# Tuning a minibinder against an ArsR family protein

The target is an ArsR family regulatory protein from Methanomicrobiales.

Target sequence: MIRQVVLKQVERPVTATRSDDLCWFCDSLGIDNGRDLDHVATKVIISLLENLPDRRGIPVEQIASELAVSGPRVNHHIRNLIETGLVYRHKQKIYIRGSSLRSMIREIRKDTMRILDDLELAAAQLDEAYGIINR

Starting binder: GHPELGEKTLAQFPKGSTLEDAARYLADRLPGTSVADARKKIDASLAAMKKKIPNSKVYLAKFKVGDYNVTLVVTADDKVEIAVIYREN

Predicted starting complex, target first:
């Protein structure tokens, strides 16, 4: 499975309601890539976030029903959300990765650091190939 | 999101991912390209880099897809490890 981190610089809403703040948060993480015209992926995340901490996970069928979207279409978006590291699937239920917005960001930070570590290794190999002396 | 604001994606591919896997990923994520078109860009960039530094253990395949700048980290045996994608402004 591909693991990815998406970061967008999005202007913070001037008048912040909880809903506007949650949309800004999701947009900043690249949940809506412009191909999801009904914003299904964002709606999934908002629904999960609005039910914290009382939810132990939401069945995919319940998500599809609540959003009035077909099961296959919901599964497409859930797969993409899992790839971004924002949610995970366990025993037919969908969970937010982490137990809070803060802990979700901590997990994204860990993912980012792993990718940067591998990039640093690749950079060192390129330095060697080009004869660049690291000081 | 705001179209003039920066967007960056860091992606880590499973070990053993092929150039075709990377082309499919790009076609799925980025507007205005097909798998075949993305693969052509990957192949051309790698061929050029292998000519410049033929004994390297790793290569950077760099190219544009629309307004997106793409860099793939590719091993000498053509396995893709990482994609860095960004759009400025």
């Amino acid at each position: 499975m591909i693991r990815q981190v998406v970061l967008k610089q999005v202007e913070r809403p001037v008048t912040a309601t909880r809903s506007d703040d949650l949309c800004w948060f999701c947009d900043s993480l690249g949940i809506d890539n412009g191909r999801d015209l009904d914003h299904v992926a964002t709606k999934v995340i908002i629904s999960l976030l609005e039910n914290l901490p009382d939810r132990r996970g939401i069945p995919v069928e319940q998500i599809a029903s609540e959003l009035a979207v077909s099961g296959p279409r919901v599964n497409h978006h859930i797969r993409n959300l899992i790839e971004t590291g924002l949610v995970y699937r366990h025993k037919q239920k969908i969970y937010i990765r982490g137990s809070s917005l803060r802990s979700m960001i901590r997990e994204i930070r860990k993912d980012t650091m792993r990718i940067l570590d591998d990039l640093e290794l690749a950079a060192a190999q390129l330095d060697e190939a080009y004869g660049i002396i690291n000081r | 999101g705001h179209p003039e604001l920066g967007e960056k994606t860091l992606a880590q591919f499973p070990k053993g991912s092929t150039l075709e896997d990377a082309a499919r990923y790009l076609a799925d994520r980025l507007p205005g390209t097909s798998v075949a078109d993305a693969r052509k860009k990957i192949d051309a960039s790698l061929a050029a880099m292998k000519k410049k530094i033929p004994n390297s253990k790793v290569y950077l395949a760099k190219f544009k897809v629309g307004d997106y700048n793409v860099t793939l980290v590719v091993t000498a045996d053509d396995k893709v490890e990482i994609a860095v994608i960004y759009r400025e402004n």

Nothing here is measured in a lab: the structures and outcomes are all computed predictions.

## The binder's first strand and its surroundings

The first mutant is G6->E/E7->W/I82->N, and predicted binding is sharply reduced. In the starting binder, G6 pairs with the backbone of target Q9, E7 lies against target K8, and I82, on the fourth strand, meets D118 and L119 of a target helix. The mutant cannot be placed reliably. A polar asparagine may suit that leucine poorly, but any of the mutations could be responsible. The starting design remains the baseline.

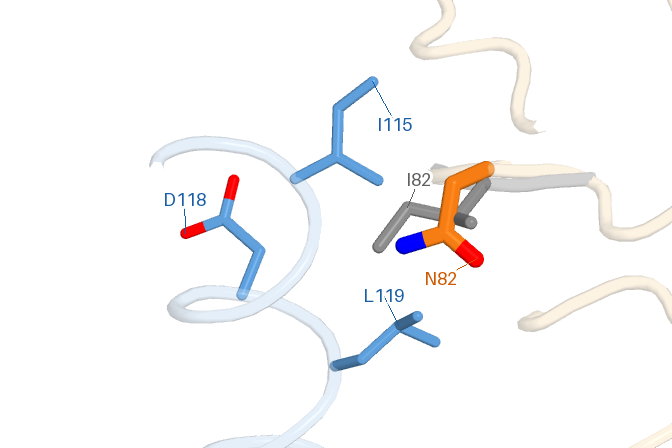
I82->N laid onto the earlier design's pose, with the old side chain gray, the new one orange, and target I115, D118 and L119 blue. Dashes in these pictures mark polar contacts in a single prediction; a bond that most other predictions lack is treated as absent in the text.

With G6->K/E7->Q/K8->Y, predicted binding is essentially unchanged. Binder positions 6 and 8 keep their backbone hydrogen bonds to target Q9 and L7, while Q7 reaches target V6 as well as K8. Strands pair through their main chains, which may explain the tolerance for such different side chains.

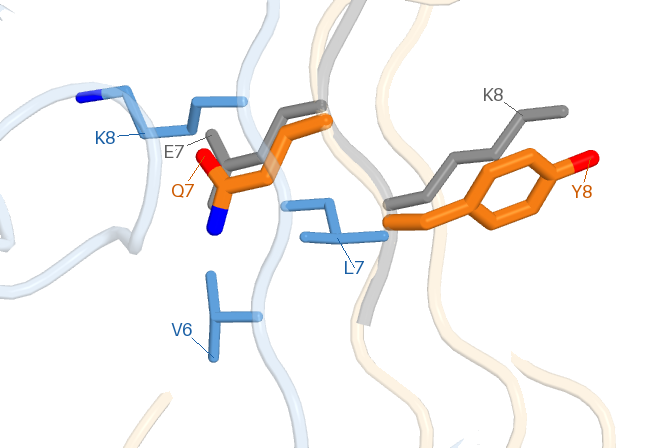
E7->Q and K8->Y beside target V6, L7 and K8.

E7->D/K8->L/R29->K leaves computed binding about level. D7 still touches target K8, L8 still pairs with target L7, and K29, on the binder's first helix, preserves the salt bridge to target E83. The baseline stays.

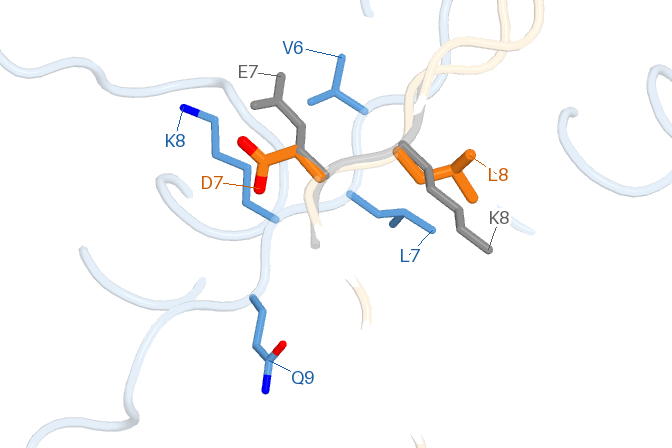
E7->D and K8->L with target V6 through Q9.

For E7->I/L10->I, computed binding goes far down. Binder E7 originally contacts target K8, while L10 pairs with target V5 and rests against I115. No dependable pose emerges for the mutant. Isoleucine branches closer to the backbone than leucine and might fit position 10 badly, though the two mutations are not separated.

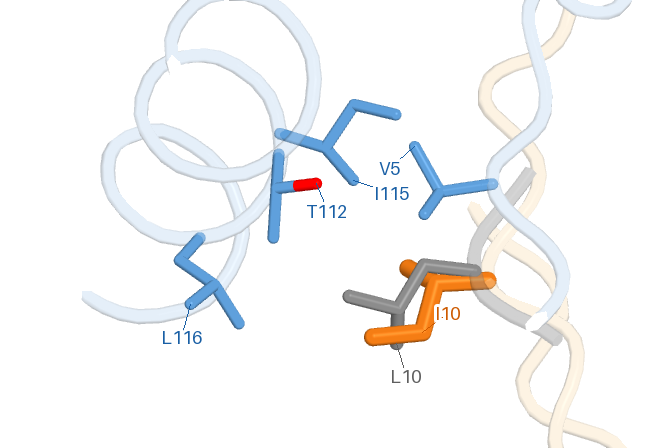
L10->I among target V5, T112, I115 and L116.

Next comes K8->L/M49->Q, and predicted binding is improved. L8 retains the backbone bond to target L7. On the binder's second helix, M49 only grazes target Y130, whereas the amide of Q49 hydrogen-bonds to it. That bond is a plausible cause, since K8->L also appears in an earlier neutral mutant, but neither mutation is tested alone. Both enter the baseline.

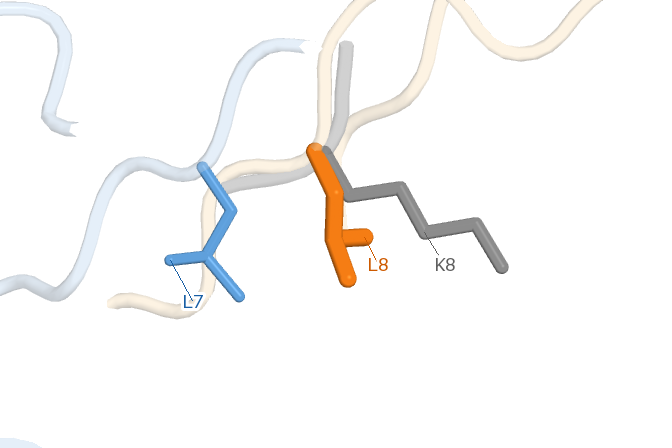
K8->L next to target L7.

G6->A/R29->A makes little difference to predicted binding and is not kept. A6 holds the backbone pairing with target Q9, and binder E4 gains a hydrogen bond to the same residue. A29 gives up the salt bridge to target E83, suggesting that the bridge is dispensable or its loss is offset.

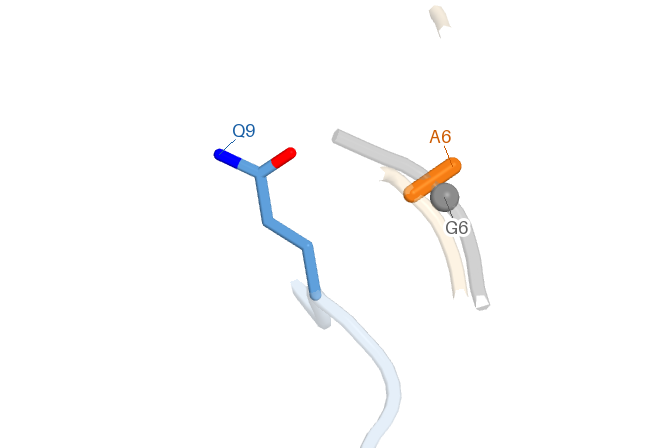
G6->A next to target Q9.

## Along the target's strand and helix

With P3->K/L5->Y/L60->F, computed binding goes up. Loop residue P3 has no lasting target contact, but K3 touches target E11 and bonds to its backbone, something proline's missing amide hydrogen may hinder. Y5 keeps L5's contact with target Q9, adds a backbone bond there and reaches E11.

On the binder's second strand, L60 meets only target L126, while F60 spreads across L119, A122, A123 and L126. The small alanines plausibly leave room for a ring between the leucines. Binder E4 also gains a salt bridge to target K8, and L10 reaches target L116. The credit cannot be divided, and all three mutations are carried forward.

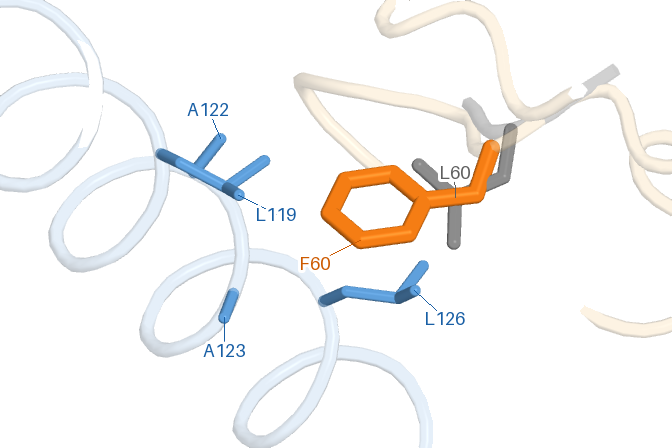
L60->F against target L119, A122, A123 and L126.

L8->D/A11->V/Y25->V greatly reduces predicted binding. In the baseline, L8 pairs with target L7, A11 skims target I2, R3 and Q4, and Y25 leans on target I2 while hydrogen-bonding to Q4. The mutant's placement is too uncertain to read contacts from. Aspartate's poor fit to strands and the loss of the tyrosine are both possible causes.

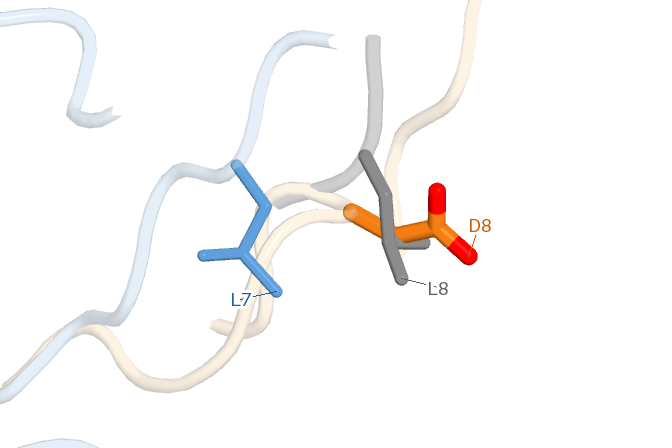
L8->D laid onto the earlier design's pose, beside target L7.

Predicted binding holds about steady for G6->W/A11->V. W6 keeps glycine's backbone bond, lies along target L7, K8 and Q9, and adds a hydrogen bond to Q9. V11, like alanine, only brushes the target. The contacts do not explain why the extra coverage brings no gain, and neither mutation is adopted here.

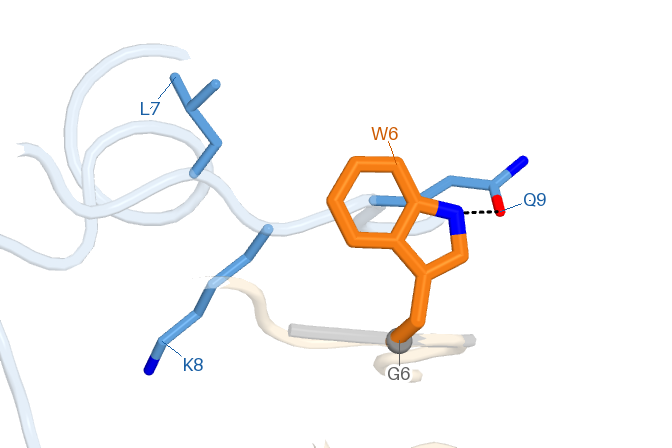
G6->W alongside target L7, K8 and Q9.

G6->W/L30->E/I53->V improves predicted binding and becomes the baseline. W6 again covers target L7, K8 and Q9. In the binder's loops, position 30 has no stable target contact before or after, and V53 touches target A129 and Y130 as isoleucine does. Binder T9 picks up target Q4, and Q49 picks up target L126. Because the previous mutant has the same tryptophan contacts, the gain cannot be assigned to W6 alone.

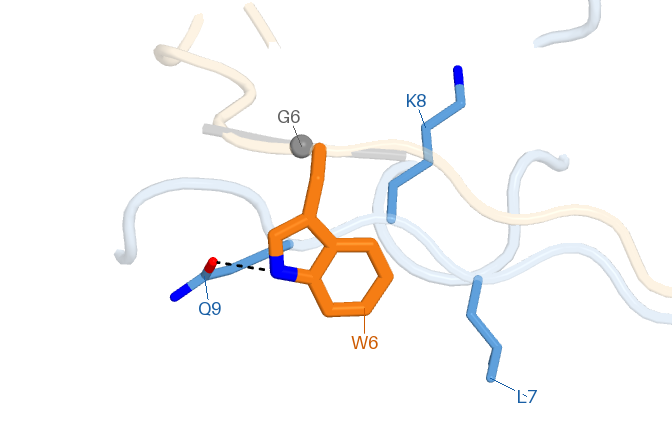
G6->W in this mutant, with target L7, K8 and Q9.

Under W6->E/V53->W/F60->Y, computed binding goes down steeply. E6 retains only the backbone bond to target Q9. W53 touches target Y130 but loses A129, and Y60 keeps only L126 from phenylalanine's patch. Binder Q49 also loses target L126. Tyrosine's hydroxyl may be unwelcome on this nonpolar surface, although contacts thin at every mutated site.

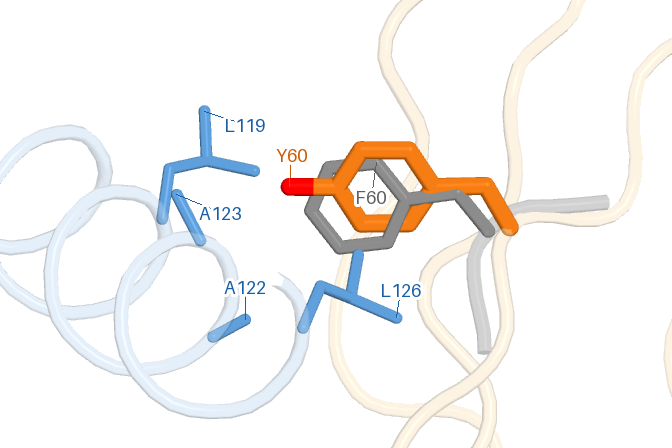
F60->Y facing target L119, A122, A123 and L126.

## Around target V5 and I115

E4->V/L8->M/L10->R leaves predicted binding much reduced. V4 touches target K8 but cannot form glutamate's salt bridge, while M8 keeps the backbone pairing. R10 still meets target V5 and I115, but trades L116 for a salt bridge to D118. Meanwhile, binder Q12 loses target I115 and D118, and W6 loses target K8. Arginine may be displacing Q12, so a new salt bridge need not be a net gain.

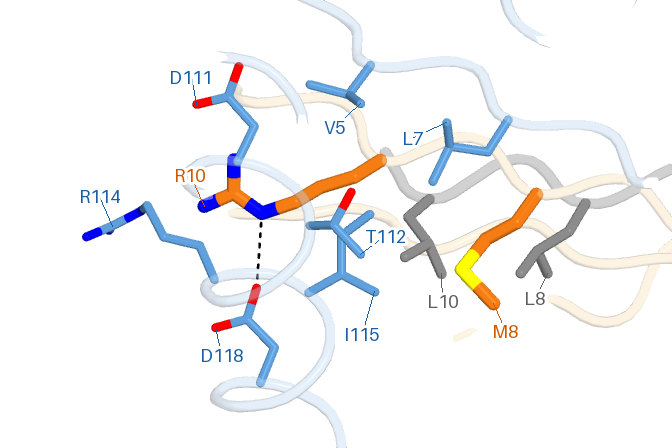
L10->R and L8->M near target V5, L7, I115 and D118.

For K3->I/T9->Y/L10->W, the drop in computed binding is large. I3 preserves the contacts with target E11, and Y9 shifts from target Q4 to V6. W10 keeps its backbone bond and lies against target V5 and I115, but misses L116. Isoleucine, arginine and tryptophan at position 10 all accompany large losses, suggesting a site shaped for leucine, though each comes with other mutations.

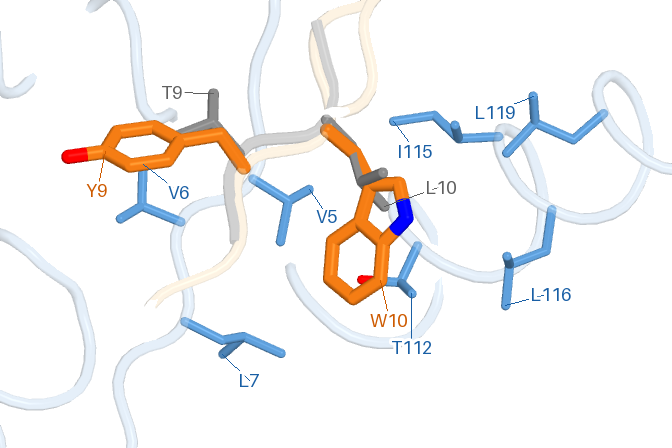
L10->W and T9->Y near target V5, V6, I115 and L116.

## The helix face from target D118 to L126

With F60->T/V73->I/I82->F, predicted binding is reduced. Small T60 reaches only target L126. On the binder's third strand, I73 firms up valine's faint contact with target A122, and F82 meets target I115, D118 and L119 just as I82 does. Binder Q12, Q49 and V58 each lose contact with part of the helix. New contacts from binder R29 and P31 to target R35 apparently fail to compensate.

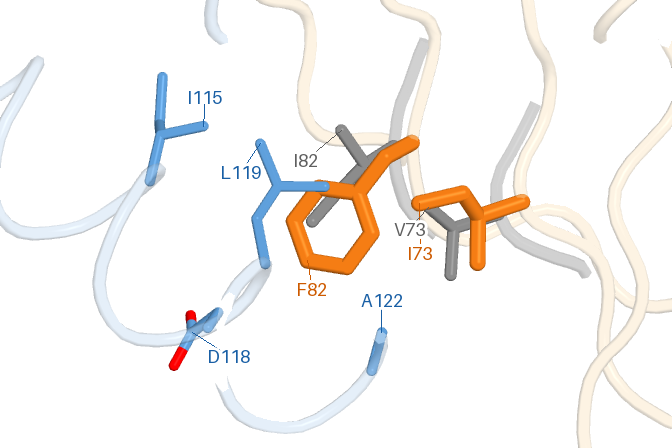
I82->F and V73->I beside target I115, D118, L119 and A122.

Computed binding also goes down for F60->Y/I82->E. Y60 hydrogen-bonds to the backbone of target L119 and keeps L126, but leaves both alanines. E82 replaces isoleucine's nonpolar contacts with a negative charge near target D118, where repulsion is likely. Binder Q49 and V58 lose target L126, while P31 gains target R35.

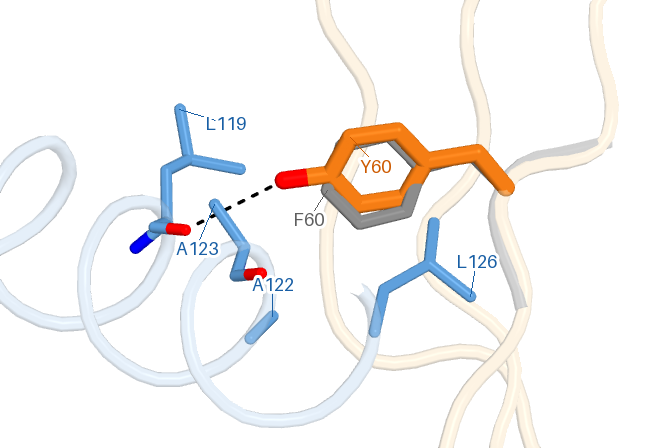
F60->Y with target L119, A122, A123 and L126.

T9->F/F60->M reduces predicted binding. F9 moves from target Q4 to V6. M60 covers target A122, A123 and L126 but misses L119, and binder L10 loses target L116. A flexible chain may fill this patch less well than a ring, though F9 could share the blame. Binder E7 gains a salt bridge to target K8, yet the baseline stands.

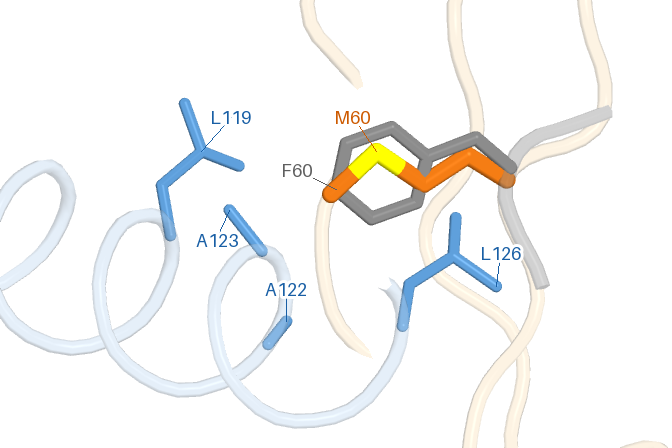
F60->M against target L119, A122, A123 and L126.

## The whole interface

The best design carries P3->K/L5->Y/G6->W/K8->L/L30->E/M49->Q/I53->V/L60->F. Its predicted binding is greatly improved over the start, and its interface is modelled with confidence.

Final binder: GHKEYWELTLAQFPKGSTLEDAARYLADREPGTSVADARKKIDASLAAQKKKVPNSKVYFAKFKVGDYNVTLVVTADDKVEIAVIYREN

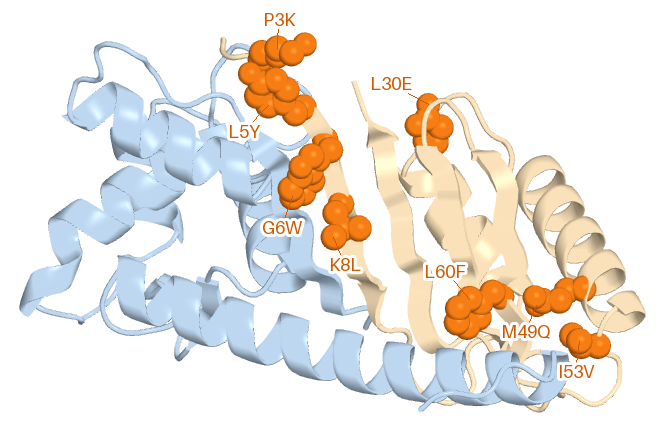
The final complex, with the target pale blue, the binder pale orange and side chains that differ from the start as orange spheres.

The predictions favor a binder that pairs along the target's N-terminal strand, with backbone bonds from binder positions 3, 5, 6, 8, 10 and 12. Position 6 accepts residues from glycine to tryptophan, and position 8 accepts lysine, tyrosine or leucine. Acidic residues at either appear only in mutants with large predicted losses. Binder F13, P14 and Y25 gather around target I2 at one end, and E4 offers a negative charge to target K8 near the other.

Against the target's helix, the predictions favor well-fitted nonpolar side chains: leucine at binder position 10 for I115 and L116, phenylalanine at 60 for the patch from L119 to L126, and isoleucine at 82, with V84 beside it, for L119. Binder Q49, V53 and V58 extend that coverage toward target Y130. Since the mutations come in groups, the cautions are inferences: avoid replacing L10, putting a smaller or more polar residue at 60, introducing a polar or acidic one at 82, or placing an aromatic ring at 9.